# Designing a minibinder against archaemetzincin

The target is archaemetzincin from Saccharolobus islandicus: MTEMKILIVTLTYIEKSIIDEIVNNLSSYGLEVDILFDSRKYLPISAFNWERLQYDAEKVLSFLKSKYDFNYDSIIFLADSDGYIDGYNFVFGLTIDNFAIIFLNRLREEFYNRKPDLELFMKRVVKEVTHEAGHTLGLGHCNTIGCVMNFSNTVEDVDKKQARFCKNCIYKIENLSKYLQRK

The starting binder is: QGAPANREDDDDDPPWRLNHKSKLRNLLAALPDILKQLDGDDPEEGRAALERLKPKMREFAAEVAAQ

Folding the sequences together gives this model.
Amino acid sequence: MTEMKILIVTLTYIEKSIIDEIVNNLSSYGLEVDILFDSRKYLPISAFNWERLQYDAEKVLSFLKSKYDFNYDSIIFLADSDGYIDGYNFVFGLTIDNFAIIFLNRLREEFYNRKPDLELFMKRVVKEVTHEAGHTLGLGHCNTIGCVMNFSNTVEDVDKKQARFCKNCIYKIENLSKYLQRK
Amino acid sequence: QGAPANREDDDDDPPWRLNHKSKLRNLLAALPDILKQLDGDDPEEGRAALERLKPKMREFAAEVAAQ
């Protein structure tokens, strides 16, 4: 259906079951997904804000874009860290053009002083990766109830939506894919 | 996505606010990045980060002691 290629770059260890579910969810739309694991990749410590104790997501993405040249339609970095942008207390992720960064720390129950829950963490990660993938492929936010492209303020908002694009969002991706590839 | 900055009038402890444990978790999450920076092409950034870490750990210890 589409021939768009997604690269997922992990900057930390992530359980294989979580990686597999990300790939399964995205591949169900006909997206090609590759995984890159490289233990030498890192977030630039110069992007760490020592007063907030968070990474500046815009600085992180600027560094990653300047450091790496990938031949993919979408490049998504996963980091076990906490991030922000100006005007936000935090972000789960940020997309600029076809690059995205996802901050995993606030998707964990441990962040909220609750018992660890790997299944819930996996569900949240799949939703957030799918959401940022939608942005890197040209989608905006969506108001269709349950669509993964709904804007989420909190992990409770993430938990309420599905890991799936609605019909309208699928249609938009498919039309963009056809147009770009015919060029 | 994320949470927009909250207004001043909400002084309760909302679940997204950093507390002592989440502050420590965020500091600990930066250590692997410092280590990889020290092993990378420009280790001076890693060393500068270690010099910033020391006073931050003292600050954190003082905050905990003041409870």
């Amino acid at each position: 259906m589409t021939e768009m290629k997604i690269l997922i770059v992990t900057l930390t260890y992530i359980e294989k079951s979580i990686i597999d579910e990300i790939v399964n969810n995205l591949s169900s739309y006909g997206l090609e997904v590759d995984i890159l694991f490289d233990s030498r990749k890192y977030l630039p410590i110069s992007a760490f804000n020592w007063e907030r104790l968070q990474y500046d997501a815009e600085k992180v993405l600027s560094f990653l874009k300047s450091k790496y040249d990938f031949n993919y339609d979408s490049i998504i970095f996963l980091a076990d860290s906490d991030g922000y942008i100006d005007g936000y207390n935090f972000v789960f992720g940020l997309t600029i053009d076809n690059f995205a960064i996802i901050f995993l720390n606030r998707l964990r129950e441990e962040f909220y002083n609750r018992k660890p829950d790997l299944e819930l963490f996996m569900k949240r990660v799949v939703k957030e990766v799918t959401h940022e993938a939608g942005h890197t492929l040209g989608l905006g936010h969506c108001n269709t109830i349950g669509c993964v492209m709904n804007f989420s303020n909190t992990v409770e908002d993430v938990d309420k939506k599905q890991a799936r694009f609605c019909k309208n969002c699928i249609y938009k991706i498919e039309n963009l894919s056809k147009y770009l590839q015919r060029k | 996505q994320g949470a927009p900055a909250n207004r001043e009038d909400d002084d309760d402890d909302p679940p997204w606010r950093l507390n002592h444990k989440s502050k420590l978790r965020n500091l600990l999450a930066a250590l692997p990045d410092i280590l990889k920076q020290l092993d990378g092409d420009d280790p001076e950034e890693g060393r500068a980060a270690l010099e910033r870490l020391k006073p931050k750990m003292r600050e954190f210890a003082a905050e905990v002691a003041a409870q």

Every structure and binding effect here is a computational prediction, plausible but unmeasured.

## The N-terminal strand and the helices

What does Q1Y+A5S do at the binder's N-terminus? Predicted affinity hardly moves, so the starting design remains the reference. Tyr1 gives up the hydrogen bonds Gln1 makes to target Gly93 and Glu128, while binder Ser5 and Asn6 gain others. Losses and gains may cancel.

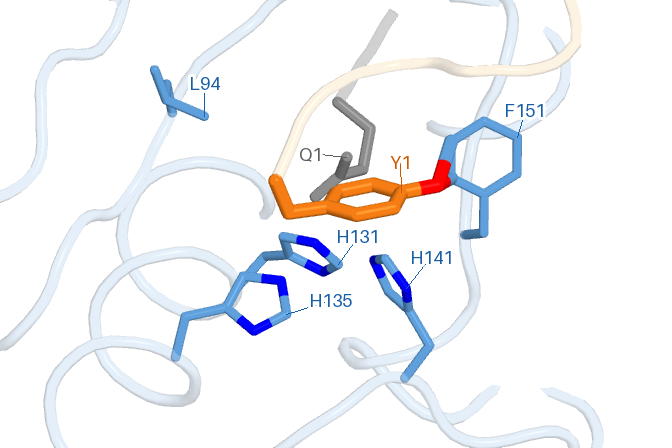
Q1Y near target Leu94, His131 and Phe151, with the old side chain gray, the new one orange and target residues blue. Throughout, dashed lines are the polar contacts of just the one model drawn; a bond that most other predictions lack is treated as absent in the text.

How does G2E+P4N+N19S+N26S, spanning strand, loop and first helix, compare? Predicted affinity falls. Binder Asn4 gains a backbone hydrogen bond to target Phe92, but Ser26 loses the bonds Asn26 makes to target Leu53, Asp82 and Asn105. Serine may be too short for this polar site, though it is only one of four substitutions.

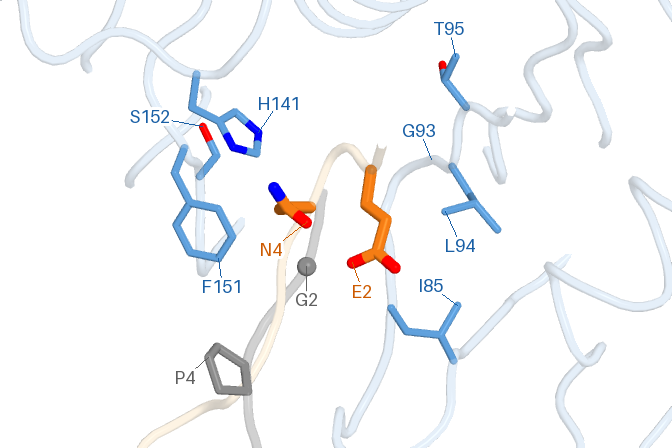
P4N and G2E near target Gly93, Leu94 and Phe151.

What about N19W+K36P+K56R, in the loop and both helices? The calculation strongly disfavors it and cannot place the binder reliably. In the reference, binder Lys36 bonds to the backbone of target Ser39 and Lys41, and Lys56 pairs with target Glu51. Proline cannot reproduce lysine's bonds and tends to break helices, making it a suspect.

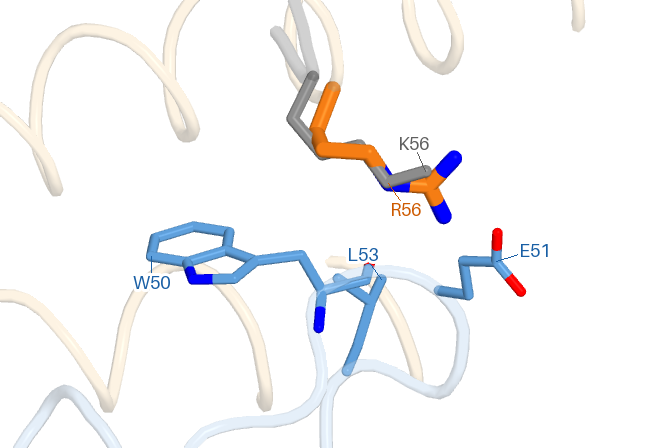
K56R with target Trp50, Glu51 and Leu53.

Does G2N+P4D+R25I+A29S suit the strand and first helix? It is expected to help and becomes the reference. Where binder Pro4 rests on target Tyr88, Asp4 bonds to Phe92, His131 and Ser152 and forms a salt bridge with Lys161, despite the like charge of nearby Glu128.

Binder Ser29 adds hydrogen bonds to target Asp80 and Asn105, which alanine's methyl cannot supply. Binder Ile25 trades a hydrogen bond for packing against target Glu110 and Phe111. The credit cannot be divided among these changes.

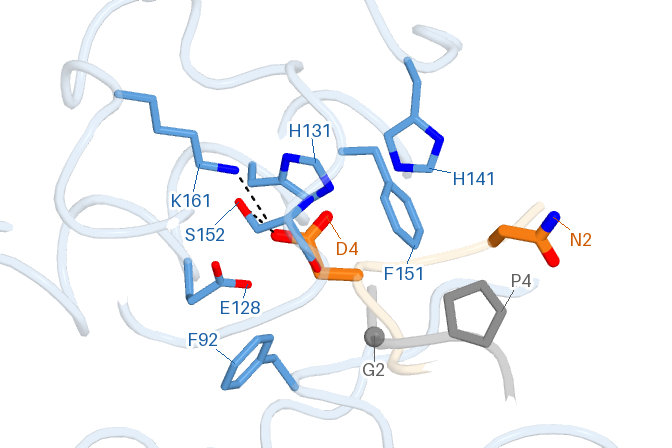
P4D and G2N near target Phe92, His131, Ser152 and Lys161.

## Along the strand and first helix

Is A3L+D10Q+S29L, in strand, loop and helix, an improvement? Predicted affinity decreases. Binder Leu3 settles against target Tyr88 and Leu94, and position 10 still has no stable partner. Leu29, lacking a hydroxyl, loses serine's bonds to target Asp80 and Asn105, which may outweigh the new packing.

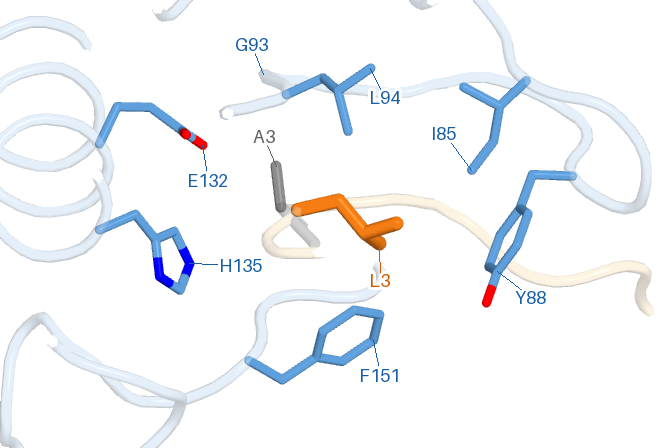
A3L near target Tyr88, Gly93 and Leu94.

What happens with the larger side chains of N2Y+A5I+S22I+A49M, in the strand and both helices? Predicted affinity drops sharply. Binder Tyr2 reaches target His135, Ile5 adds contact with target Ile85 and Val91, and Met49 reaches target Trp50. Binder Ile22 loses serine's hydrogen bond to target Phe111, and a few other contacts fade, but these hardly explain so large a fall.

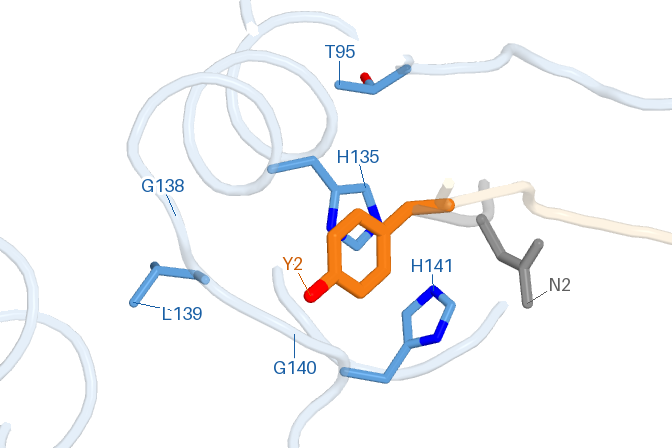
N2Y near target Thr95, His135 and Gly140.

How does N2G+N6Q+S29K+D33N fare in the strand and first helix? It is disfavored by the calculation. Binder Gln6, longer than asparagine, loses the hydrogen bonds to target Asn153. Binder Lys29 pairs with target Asp80 but approaches the positive Arg108, while Asn33 keeps aspartate's hydrogen bonds. Poorer fit at 6 or repulsion at 29 could be responsible.

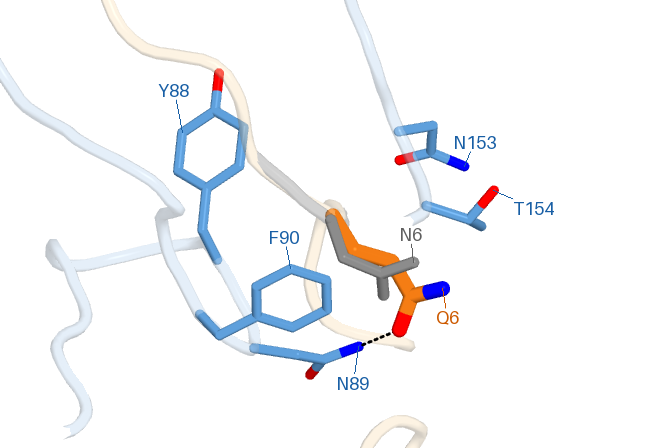
N6Q with target Asn89, Phe90 and Asn153.

What do two tyrosines, K21Y+D33Y, bring to the first helix? They are expected to hurt. Binder Tyr21 adds contact with target Glu110. Tyr33 lies along target Tyr42 through Ile45 but loses aspartate's hydrogen bonds to target Leu43 and Tyr55, suggesting that this site values a compact polar group over broader packing.

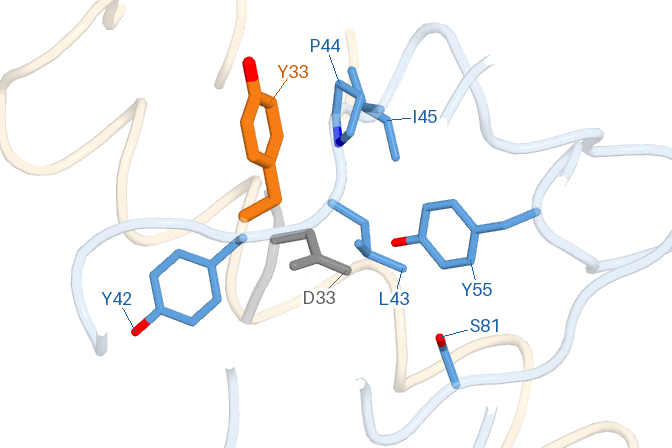
D33Y with target Tyr42, Leu43, Ile45 and Tyr55.

## Around the long loop and helical face

Does A5G+E8K+S22G, in strand, loop and helix, shift the balance? Predicted affinity stays about level, and the reference stands. Binder Gly5 exchanges packing on target Tyr88 for a backbone bond to Ser152. Binder Lys8 bonds to target Gly87 but sits near the positive Arg52, and Gly22 nearly lets go of target Phe111. These effects may offset one another.

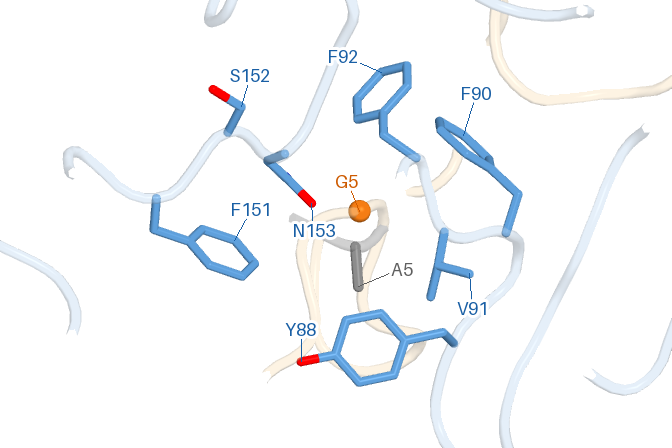
A5G near target Tyr88, Phe92 and Ser152.

What follows from N2S+A3E+A30Q+K56E, in the strand and both helices? The calculation disfavors it by a wide margin. Binder Glu3 packs against target Leu94, Gln30 reaches target Trp50, and Glu56 loses lysine's bond to the Trp50 backbone. Extra negative charge may be unwelcome near target Glu51, but the contacts leave the size of the loss unexplained.

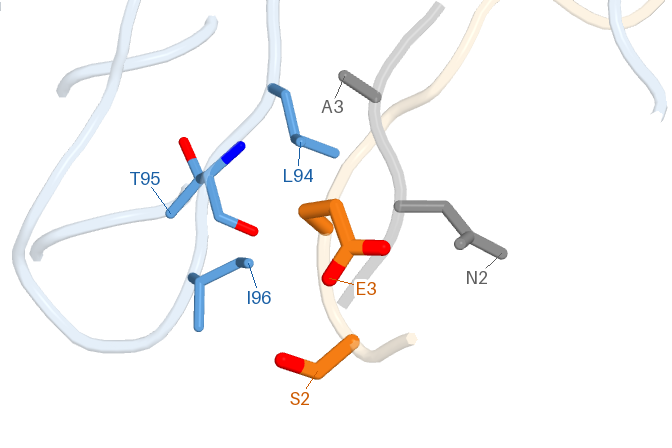
A3E and N2S near target Leu94, Thr95 and Ile96.

Can the loop and first helix take D10L+L27K+I34V+Q37N? Predicted affinity falls steeply, with no dependable pose. In the reference, binder Leu27 covers target Leu53, while Ile34 and Gln37 rest on target Ile45. Charging the first and shortening the others could weaken this hydrophobic face or the binder's fold.

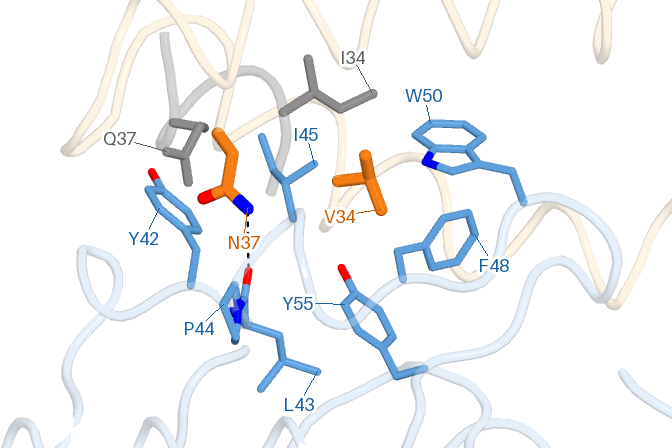
Q37N and I34V near target Tyr42, Ile45 and Phe48.

How does A5G+P15T+K21T compare, across strand, loop and helix? Predicted affinity rises, making this variant the reference. Binder Gly5 again bonds to target Ser152, and backbone bonds appear from binder Asp4 to target Gly93 and from binder Glu8 to target Gly87. Binder Thr21 adds a hydrogen bond to target Asn113, while Thr15 has no lasting contact. Glycine may let the strand lie closer, but its earlier appearance brings no net gain, so the accompanying substitutions seem to matter.

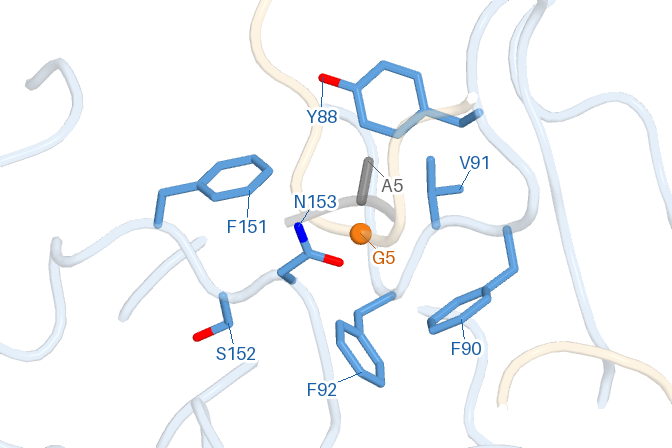
A5G near target Phe90, Phe92 and Ser152.

What does T21G+P32K do to the first helix? It is favored by the calculation and is carried forward as the reference. Binder Gly21 abandons target Asn113, so that contact appears dispensable. Where binder Pro32 touches target Tyr42, Lys32 forms a salt bridge with Asp80, and binder Lys36 gains a bond to target Leu11. Charge pairing and a more regular helix without proline are plausible reasons.

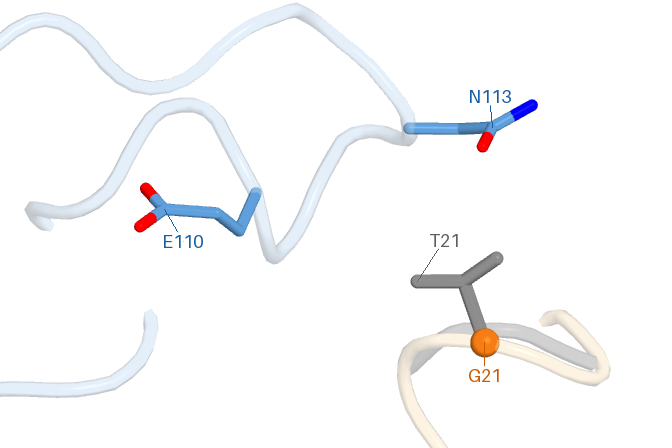
T21G with target Glu110 and Asn113.

## The strand's acidic residue and the helix contacts

Does D4E+R52H matter, in the strand and second helix? Predicted affinity is essentially unchanged, and the reference is kept. Binder Glu4 preserves aspartate's hydrogen bonds and reaches target Lys161, but also presses against the negative Glu128. Binder His52 rests on target Trp50 as arginine does, so both positions appear to allow some variation.

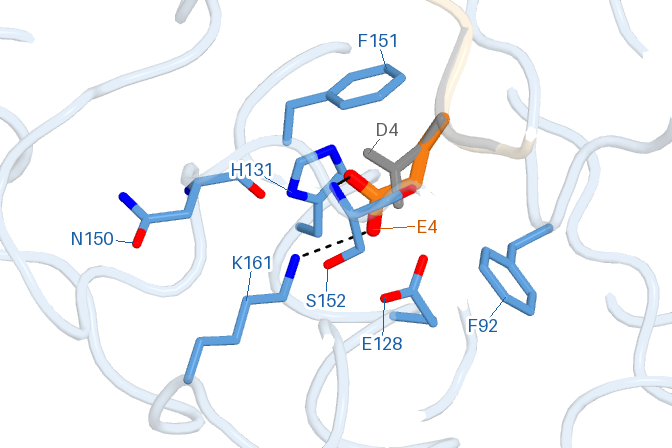
D4E with target Glu128, His131, Ser152 and Lys161.

What about L18I+N26Y+K32R, in the loop and first helix? It is expected to hurt badly. Binder Ile18 loses leucine's packing on target Leu53 and Phe111. Binder Tyr26 still bonds to target Asp82 but no longer to Leu53 or Asn105, and Arg32 swaps the salt bridge with target Asp80 for a backbone contact. Neighboring helix contacts also disappear, suggesting a poorer fit throughout this patch.

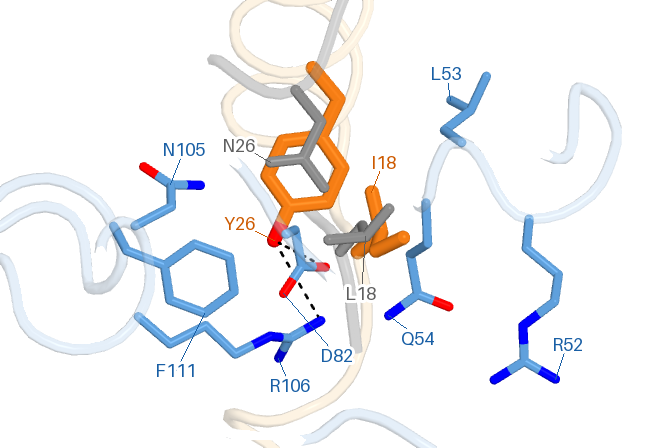
N26Y and L18I near target Leu53, Asp82, Asn105 and Phe111.

Is the more hydrophobic R7L+D33I+I34W welcome in the strand and first helix? Predicted affinity decreases. Binder Leu7 packs much as arginine does, and Trp34 leaves target Ile45 for Phe48, Trp50 and Tyr55. Binder Ile33 cannot make aspartate's bonds to target Leu43 and Tyr55, and Ser29 loses its bond to target Asp80. Again, added packing may not repay lost hydrogen bonds.

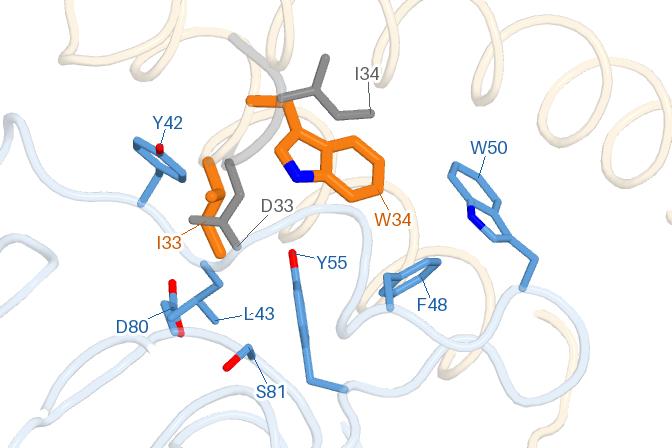
D33I and I34W near target Leu43, Phe48, Trp50 and Tyr55.

## The whole interface

The best design carries G2N+P4D+A5G+P15T+K21G+R25I+A29S+P32K. It has a confidently modelled interface and is strongly favored over the start by the calculation: QNADGNREDDDDDPTWRLNHGSKLINLLSALKDILKQLDGDDPEEGRAALERLKPKMREFAAEVAAQ

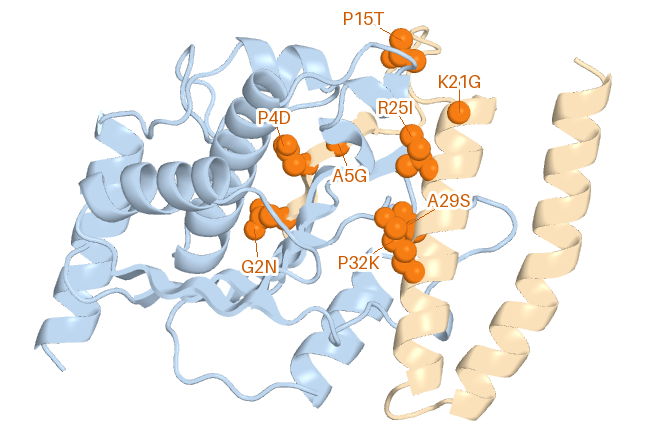
The final complex, with the target pale blue, the binder pale orange and side chains that differ from the start as orange spheres.

Since every variant combines substitutions, individual preferences are inferences. The predictions favor a binder strand that pairs its backbone with target Asn89, Phe90, Phe92 and Gly93, with an acidic residue at 4, a small one at 5 and asparagine at 6.

Along the first helix, they favor compact polar groups: binder Asn26 for target Asp82 and Asn105, Ser29 for target Asp80, and Asp33 for target Leu43 and Tyr55. Lysines at binder positions 32, 36 and 56 reach target Asp80 and backbone groups. Binder Leu18, Ile25, Leu27 and Ile34 cover the hydrophobic target residues Phe111, Leu53 and Ile45, while the second helix rests on target Trp50.

The calculations argue against prolines within the first helix, charge at binder position 27, and bulky replacements at 26, 29 or 33 that trade hydrogen bonds for size.